Mutating a minibinder against a RovC-like domain

The target is the T6SS transcription factor RovC-like DNA binding domain-containing protein from Alphaproteobacteria.

Target sequence: MKVTKDDFLDQPPGGASLTAYDEAHAKLYLRLLDAEAKGAAWQDVAEVLFGLNAKDEPERASRVYAAHLARARWMTEHGFGQLLGSRLH

Starting binder sequence: SEEEINKFIDKVLKENPDLSPSFRRYFYRYTEEFIERLGLDSPEQLGRLILYSDENKKKFIELIEKVEANQ

Co-folded model of the target and the binder:
């Protein structure tokens, strides 16, 4: 199954708990983090992963990129731990 | 790749001598479950999630230990 789908939300559902959206987009989150670690330009990442043209929609592309990158960091720092914790029950 | 995952597992076992040798078997068992649930392509991707932080490593090790205790 593809990591990035045409059904992404501009803003991932947030909050302190792992969501179904997070589980469905874990691959996207990893790709975002990998691209950041390699120093990829956010404009290129937004186009490749979200299909958003940063020249045509610079504000939306920047917003979608930043929101998902922030959630991706949360996923790896907290959300995945919640998933592991739920399995311990 | 399997070789990369085994290198990771070897490193974990070397760095955590208190872990049971059966960690490798349980790692592969739970890796397949989480790969499917999270829509990942490979055990390597899951290994990167586990290794991303010390907290994730600790929780995964705790999961394995709990499963072993219930065997």
């Amino acid at each position: 199954m593809k990591v990035t789908k045409d059904d992404f939300l501009d803003q991932p559902p947030g909050g302190a708990s792992l969501t179904a959206y997070d589980e469905a987009h874990a691959k996207l989150y990893l790709r975002l983090l990998d691209a950041e670690a390699k120093g990829a330009a956010w404009q290129d990442v937004a186009e490749v992963l979200f299909g958003l043209n940063a020249k045509d929609e610079p504000e939306r592309a920047s917003r979608v990129y930043a929101a998902h990158l922030a959630r991706a960091r949360w996923m790896t720092e907290h959300g995945f731990g919640q998933l592991l914790g739920s399995r311990l029950h | 790749s399997e070789e990369e995952i085994n290198k990771f597992i070897d490193k974990v076992l070397k760095e955590n001598p208190d872990l049971s040798p059966s960690f490798r078997r349980y790692f592969y068992r739970y890796t397949e479950e989480f790969i499917e649930r999270l829509g990942l392509d490979s055990p390597e991707q899951l290994g990167r999630l586990i290794l991303y932080s010390d907290e994730n490593k600790k929780k995964f090790i705790e999961l394995i230990e709990k499963v072993e205790a219930n065997q």

All structures and binding effects here are computed rather than measured, and they may be mistaken.

The first variant carries Y30L. In the starting binder, Tyr30 lies in helix 2 and packs against the target's Arg87. With Y30L, is binding to the target tightened or loosened?

Prediction: Tightened considerably, by the look of it. Leu30 only grazes Arg87, and the binder's Asn56 loses a hydrogen bond to the backbone of target Thr76. These losses do not explain the gain; perhaps the smaller side chain fits better within the binder. This variant becomes the incumbent, the best design so far and the base for further mutations.

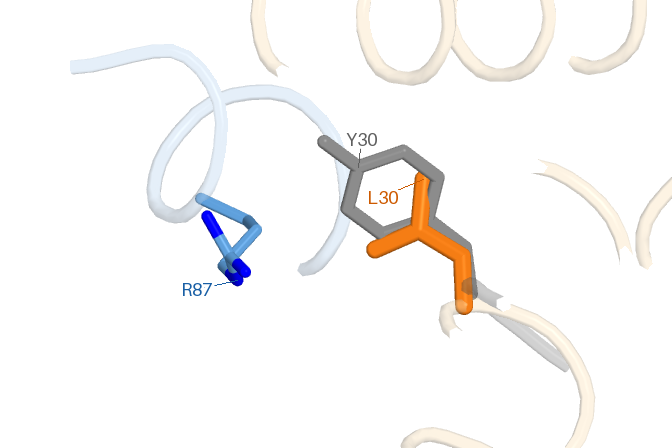
Y30L beside target Arg87, with the old side chain in gray, the new one in orange and target residues in blue. Only one of the repeated predictions is pictured each time, with dashes for its possible hydrogen bonds; some don't hold up in repeat predictions, and the text doesn't count them.

K66E reverses a charge in binder helix 4, where Lys66 rests on the target's Leu88 and hydrogen-bonds to its backbone. Is K66E deleterious to binding?

Prediction: No, it is roughly neutral. Glu66 gives up the hydrogen bond but still packs on Leu88, which suggests that this bond contributes little. The incumbent stays.

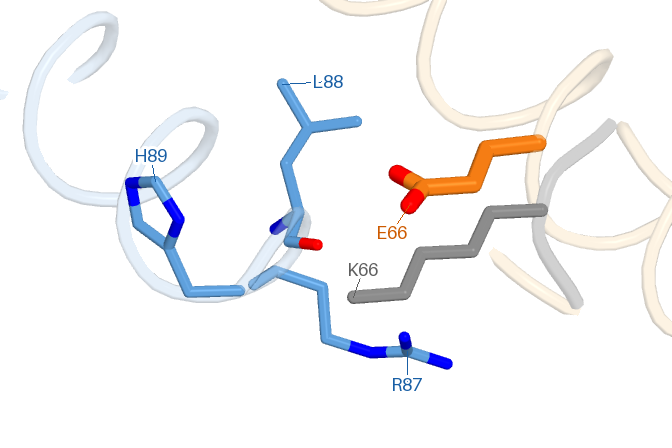
K66E with target Arg87, Leu88 and His89.

Q45L and L63F come together. Gln45, in binder helix 3, packs on the target's Leu30, while Leu63, in helix 4, lies against target Arg87 and Leu88. Had the binder carried both mutations, would it have held the target more firmly?

Prediction: No, far less firmly. No reliable binding arrangement emerges, so new contacts cannot be read. The phenylalanine ring may be too bulky, or the polar amide of Gln45 may be missed; the pair cannot tell us which. Neither mutation is kept.

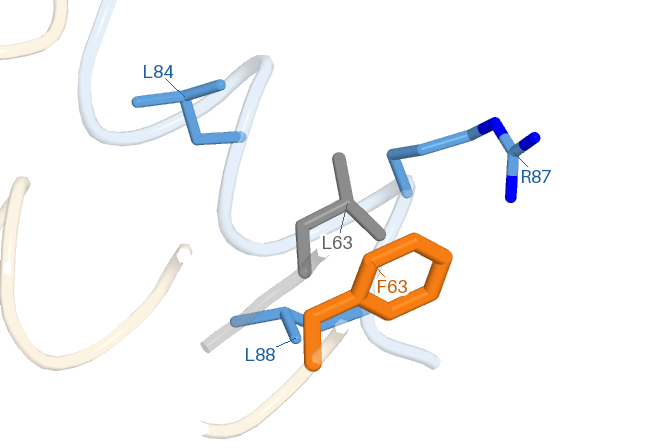
L63F near target Leu84, Arg87 and Leu88, with the variant laid onto the incumbent's pose.

Q45E alone replaces the binder's Gln45, the neighbor of target Leu30, with an acid of nearly the same shape. Could it weaken the interaction?

Prediction: Yes, it likely does. Glu45 keeps the contact with Leu30 and even forms a salt bridge to target Lys27. One possibility is that holding a charge beside a hydrophobic residue costs more than the bridge repays. Gln45 is retained.

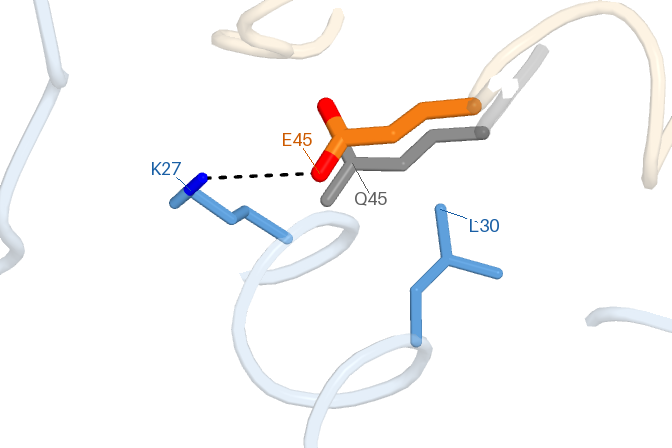
Q45E with target Lys27 and Leu30.

G39V alters the binder loop between helices 2 and 3, where Gly39 just brushes the target's Lys27. It is paired with R48Y in helix 3, where Arg48 forms a salt bridge with target Asp34. Suppose both were present. Would this be a poorer binder?

Prediction: Yes, a much poorer one, with no dependable placement on the target. Tyrosine cannot supply the positive charge that pairs with Asp34, and valine resists backbone shapes that glycine adopts easily. Either could be responsible, and both are discarded.

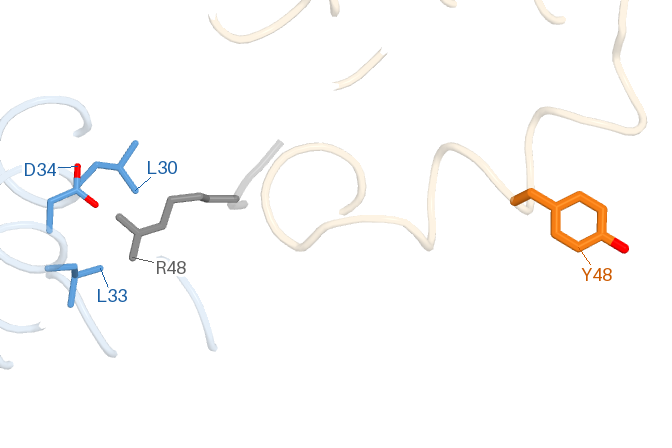
R48Y near target Leu30, Leu33 and Asp34, with the variant superimposed on the incumbent's pose.

The binder's Glu33, in helix 2, makes a salt bridge with target Arg87, and its Gln45 touches target Leu30. With E33H and Q45D together, is binding tightened or loosened?

Prediction: Loosened a great deal, it seems. His33 packs on Arg87 without a salt bridge, and Asp45 still meets Leu30. The binder shifts on the target, its Lys59 trading a backbone hydrogen bond at Gly81 for one at Glu77. The lost charge pair and another acid at position 45 are both plausible causes. The incumbent is unchanged.

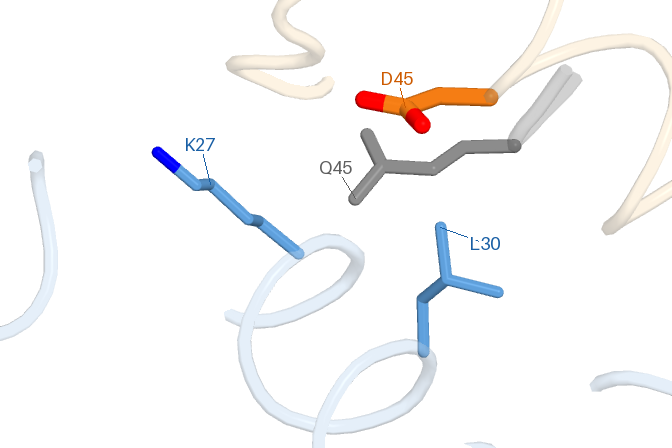
Q45D with target Lys27 and Leu30.

R37D falls in binder helix 2, where Arg37 forms a salt bridge with the target's Glu23 and packs on its Leu83. Is this mutation deleterious to binding?

Prediction: Yes, severely. The variant finds no trustworthy docking position. Aspartate would put a negative charge near Glu23, so repulsion probably replaces attraction. Arg37 stays.

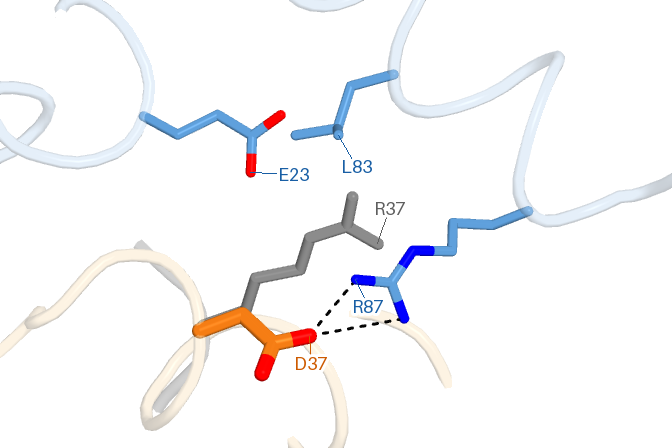
R37D with target Glu23, Leu83 and Arg87.

Y52M exchanges a ring for a flexible chain in binder helix 3. In the incumbent, Tyr52 lies against the target's Thr76 and Glu77. Had the binder carried Y52M, would its hold have been firmer?

Prediction: No, much weaker. Met52 touches Thr76 but no longer Glu77, while the binder's Asn56 gains hydrogen bonds to the backbone of target Thr76 and Gly81. Such modest changes do not account for so large a drop, although methionine's long, mobile chain may sit poorly here. The mutation is dropped.

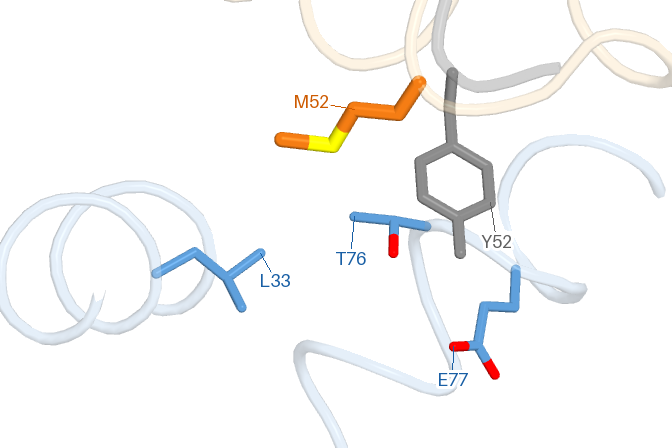
Y52M with target Leu33, Thr76 and Glu77.

L38Q and F60Y each add a polar group. The binder's Leu38, in helix 2, nestles among target Glu23, Ala26, Phe80 and Leu83, and its Phe60, in helix 4, packs on target Leu84. Could the pair weaken the interaction?

Prediction: Yes, it likely weakens it greatly, leaving no credible model of the complex. An amide or hydroxyl is costly to bury without a hydrogen-bonding partner, and these sites are largely hydrophobic. That reasoning applies to both mutations, so neither can be singled out. The incumbent stands.

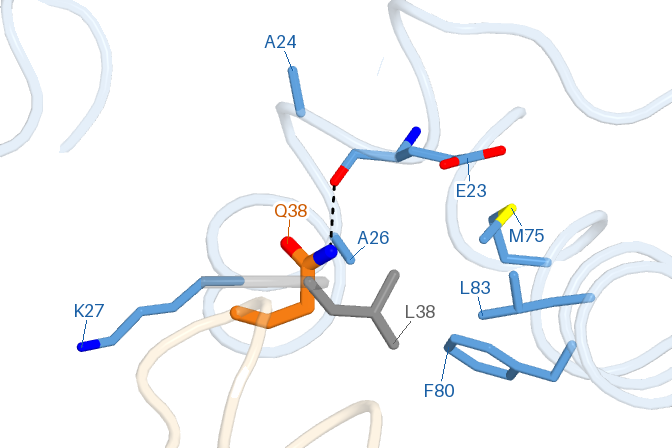
L38Q among target residues including Glu23, Ala26, Phe80 and Leu83.

L40I moves a side-chain branch in the binder loop after helix 2, where Leu40 packs on the target's Ala26 and Lys27. Suppose L40I were present. Would the design become a poorer binder?

Prediction: Yes, far poorer, and its position on the target becomes uncertain. The two residues are equally large and similarly hydrophobic, which points to shape. Isoleucine branches right beside the backbone and may distort the loop or crowd its neighbors. Leu40 remains.

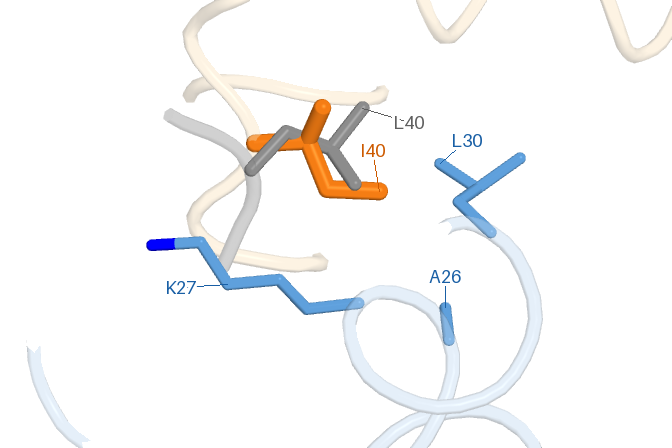
L40I with target Ala26, Lys27 and Leu30.

E33N puts a shorter, neutral residue in place of the binder's Glu33, the salt-bridge partner of target Arg87. With E33N, is binding tightened or loosened?

Prediction: Sharply loosened, by all appearances. Asn33 hardly reaches Arg87. Elsewhere, the binder's Tyr52 swaps target Glu77 for Leu33, and its Asn56 bonds to the Thr76 backbone. The histidine variant also lost the salt bridge, but this single mutation is better evidence that the charge pair matters. Glu33 is kept.

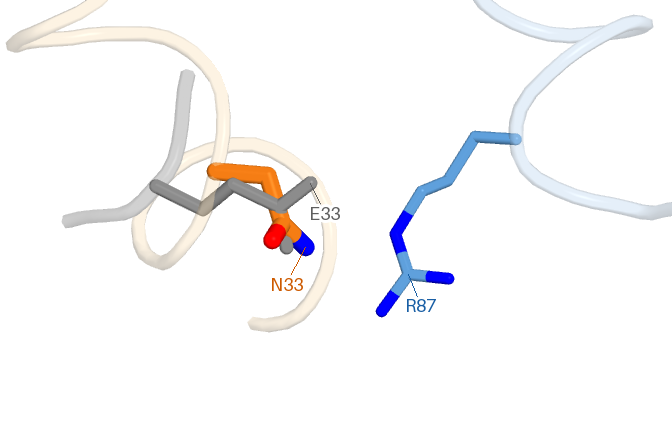
E33N with target Arg87.

R25K and Y52A arrive together. Arg25, in binder helix 2, has no lasting contact with the target, whereas Tyr52 packs on target Thr76 and Glu77. Is the combination deleterious to binding?

Prediction: No, it is advantageous. Lys25 also stays clear of the target. Ala52 keeps the Thr76 contact and loses Glu77, and the binder's Asn56 regains its hydrogen bond to the Thr76 backbone. Methionine produced similar changes and fared badly, so contacts alone do not explain the gain. Compact, helix-favoring alanine may fit more easily, or Lys25 may help indirectly. Both mutations enter the new incumbent.

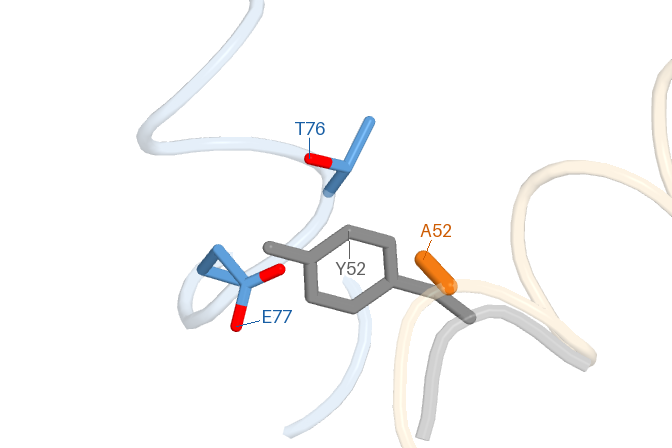
Y52A with target Thr76 and Glu77.

I64V trims a methyl group from Ile64, a residue of binder helix 4 that makes no consistent contact with the target. Had the binder carried I64V, would it have gripped the target more firmly?

Prediction: Yes, more firmly. Val64 does not engage the target either, but the binder's Leu40 now packs on target Leu30, and its Arg48 packs on target Asp34. A small adjustment within the binder may seat these distant residues better. This variant takes over as the incumbent.

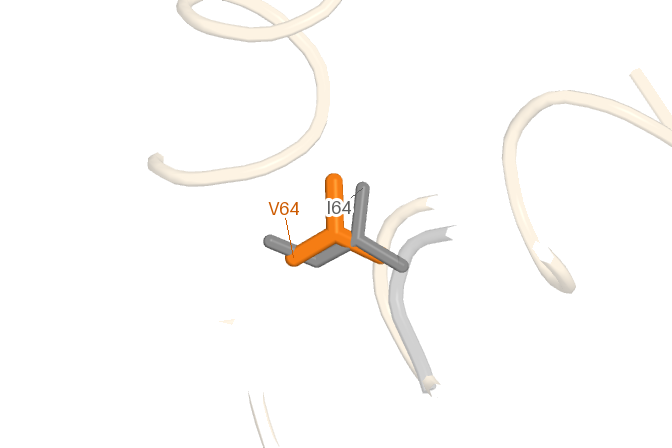
I64V, with no target residue close enough to be drawn.

L46F enlarges the binder's Leu46, which packs on target Phe80 from helix 3. Alongside it, L63V shortens Leu63, which rests on target Arg87 and Leu88. Could these mutations weaken the interaction?

Prediction: Yes, they probably do. Phe46 still meets Phe80, and Val63 adds target Leu84 to its neighbors. However, the binder's Leu38 loses Phe80, its Arg48 stops packing on Asp34, and its Lys59 loses a hydrogen bond to the Gly81 backbone. The ring may crowd Leu38 aside, or valine may suit the helix less well. Both leucines stay.

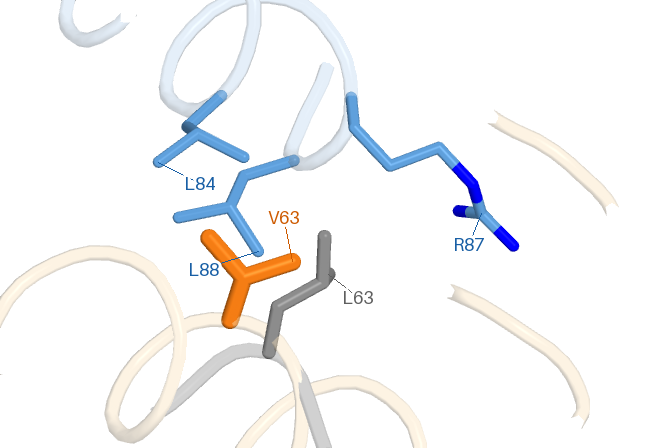
L63V with target Leu84, Arg87 and Leu88.

R37Q removes the charge from the binder's Arg37, which pairs with target Glu23 and lies against Leu83. Suppose R37Q were present. Would this be a poorer binder?

Prediction: No, about as good as before. Gln37 loses the Leu83 contact but hydrogen-bonds to Glu23. Taken with R37D, this suggests that a neutral hydrogen-bond donor is enough here, while an acid is not tolerated. With no clear gain, the incumbent keeps Arg37.

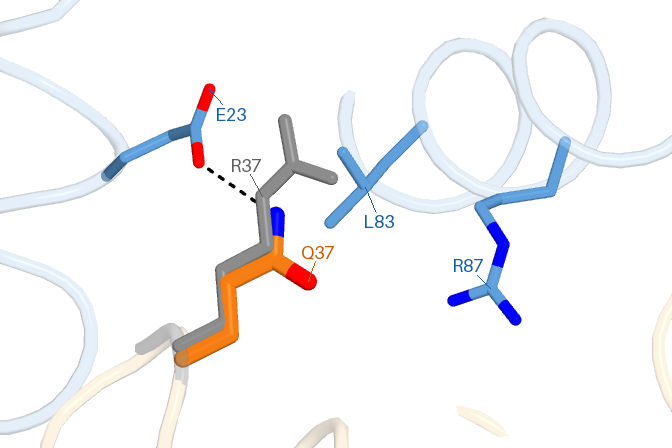
R37Q with target Glu23, Leu83 and Arg87.

L30I and V67S affect the binder's Leu30 in helix 2 and Val67 in helix 4, each of which only skims target Arg87. With both mutations, is binding tightened or loosened?

Prediction: Loosened, it appears. Ile30 still skims Arg87, while Ser67 has no stable target contact. The binder's Phe34 also stops packing on Arg87, and its Lys59 on Gly81. Either the altered branching or the polar serine could disturb how the binder's helices support this edge. Neither is adopted.

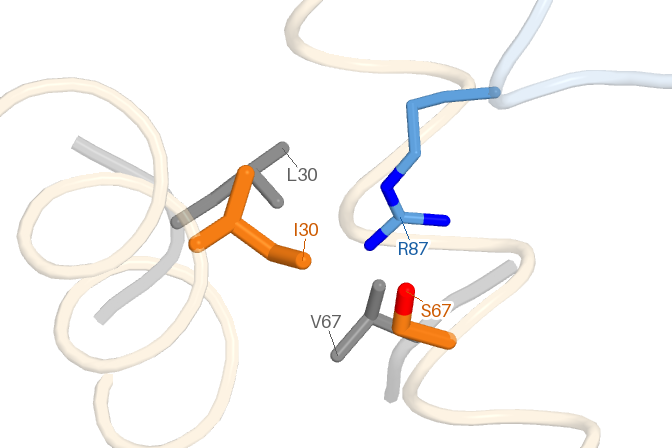
L30I and V67S with target Arg87.

L51S places a small polar residue in binder helix 3, where Leu51 has no regular contact with the target. Is L51S deleterious to binding?

Prediction: Yes, it is. Ser51 also stays off the target. The binder's Glu33 gains packing on Arg87, but the packing of Leu40 on target Leu30 and of Arg48 on Asp34, which appeared with I64V, is lost. Leu51 may therefore help hold this part of the binder in shape. The incumbent stays.

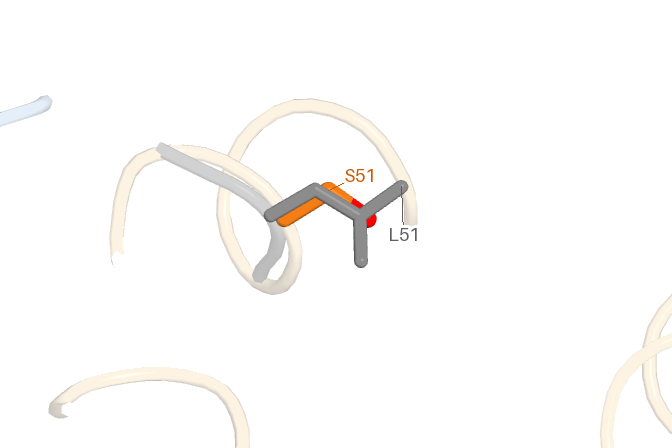
L51S, with no target residue near enough to be shown.

The best design overall carries R25K, Y30L, Y52A and I64V. It is predicted to bind far better than the starting binder, with a confidently modelled interface.

Final binder sequence: SEEEINKFIDKVLKENPDLSPSFRKYFYRLTEEFIERLGLDSPEQLGRLILASDENKKKFIELVEKVEANQ

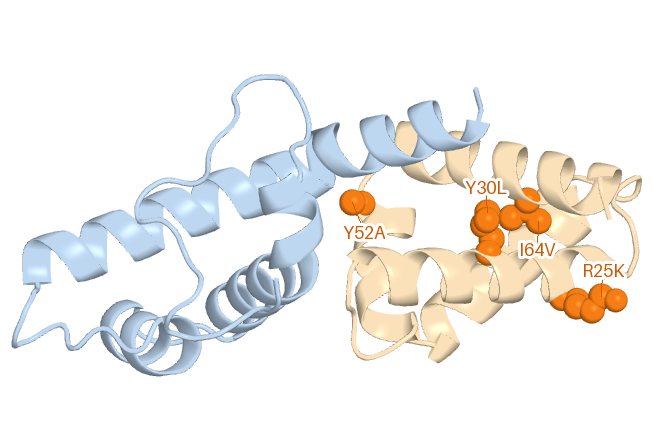
The final complex, with the target in pale blue, the binder in pale orange and the side chains that differ from the start as orange spheres.

The predictions favor a binder that covers the target's hydrophobic helical surface with closely fitting nonpolar side chains. Binder Phe34, Leu38, Leu46, Leu49, Ile50 and Phe60 cover target Phe80, Leu83 and Leu84, although Phe34, Leu49 and Ile50 were never varied. Leu40 lies on target Ala26, Lys27 and Leu30, and Leu63 on Arg87 and Leu88. Shape appears to count, since even isoleucine at position 40 is strongly disfavored. Paired mutations also caution against polar groups at 38 and 60 and size changes at 46 and 63.

Around that surface, the predictions favor glutamate at binder position 33 facing target Arg87, and arginine or glutamine at 37 facing Glu23. The final model also keeps Asp41 paired with target Lys27 and Arg48 with Asp34, though neither was tested alone. Acids at 37 and 45 and methionine at 52 are best avoided, while position 66 accepts either charge. Finally, the favored design has smaller residues at binder positions 30, 52 and 64, the alanine at 52 having come together with Lys25, yet it keeps leucine at 51. Side chains that scarcely meet the target, or never do, can still change predicted binding, probably by positioning those that carry the interface.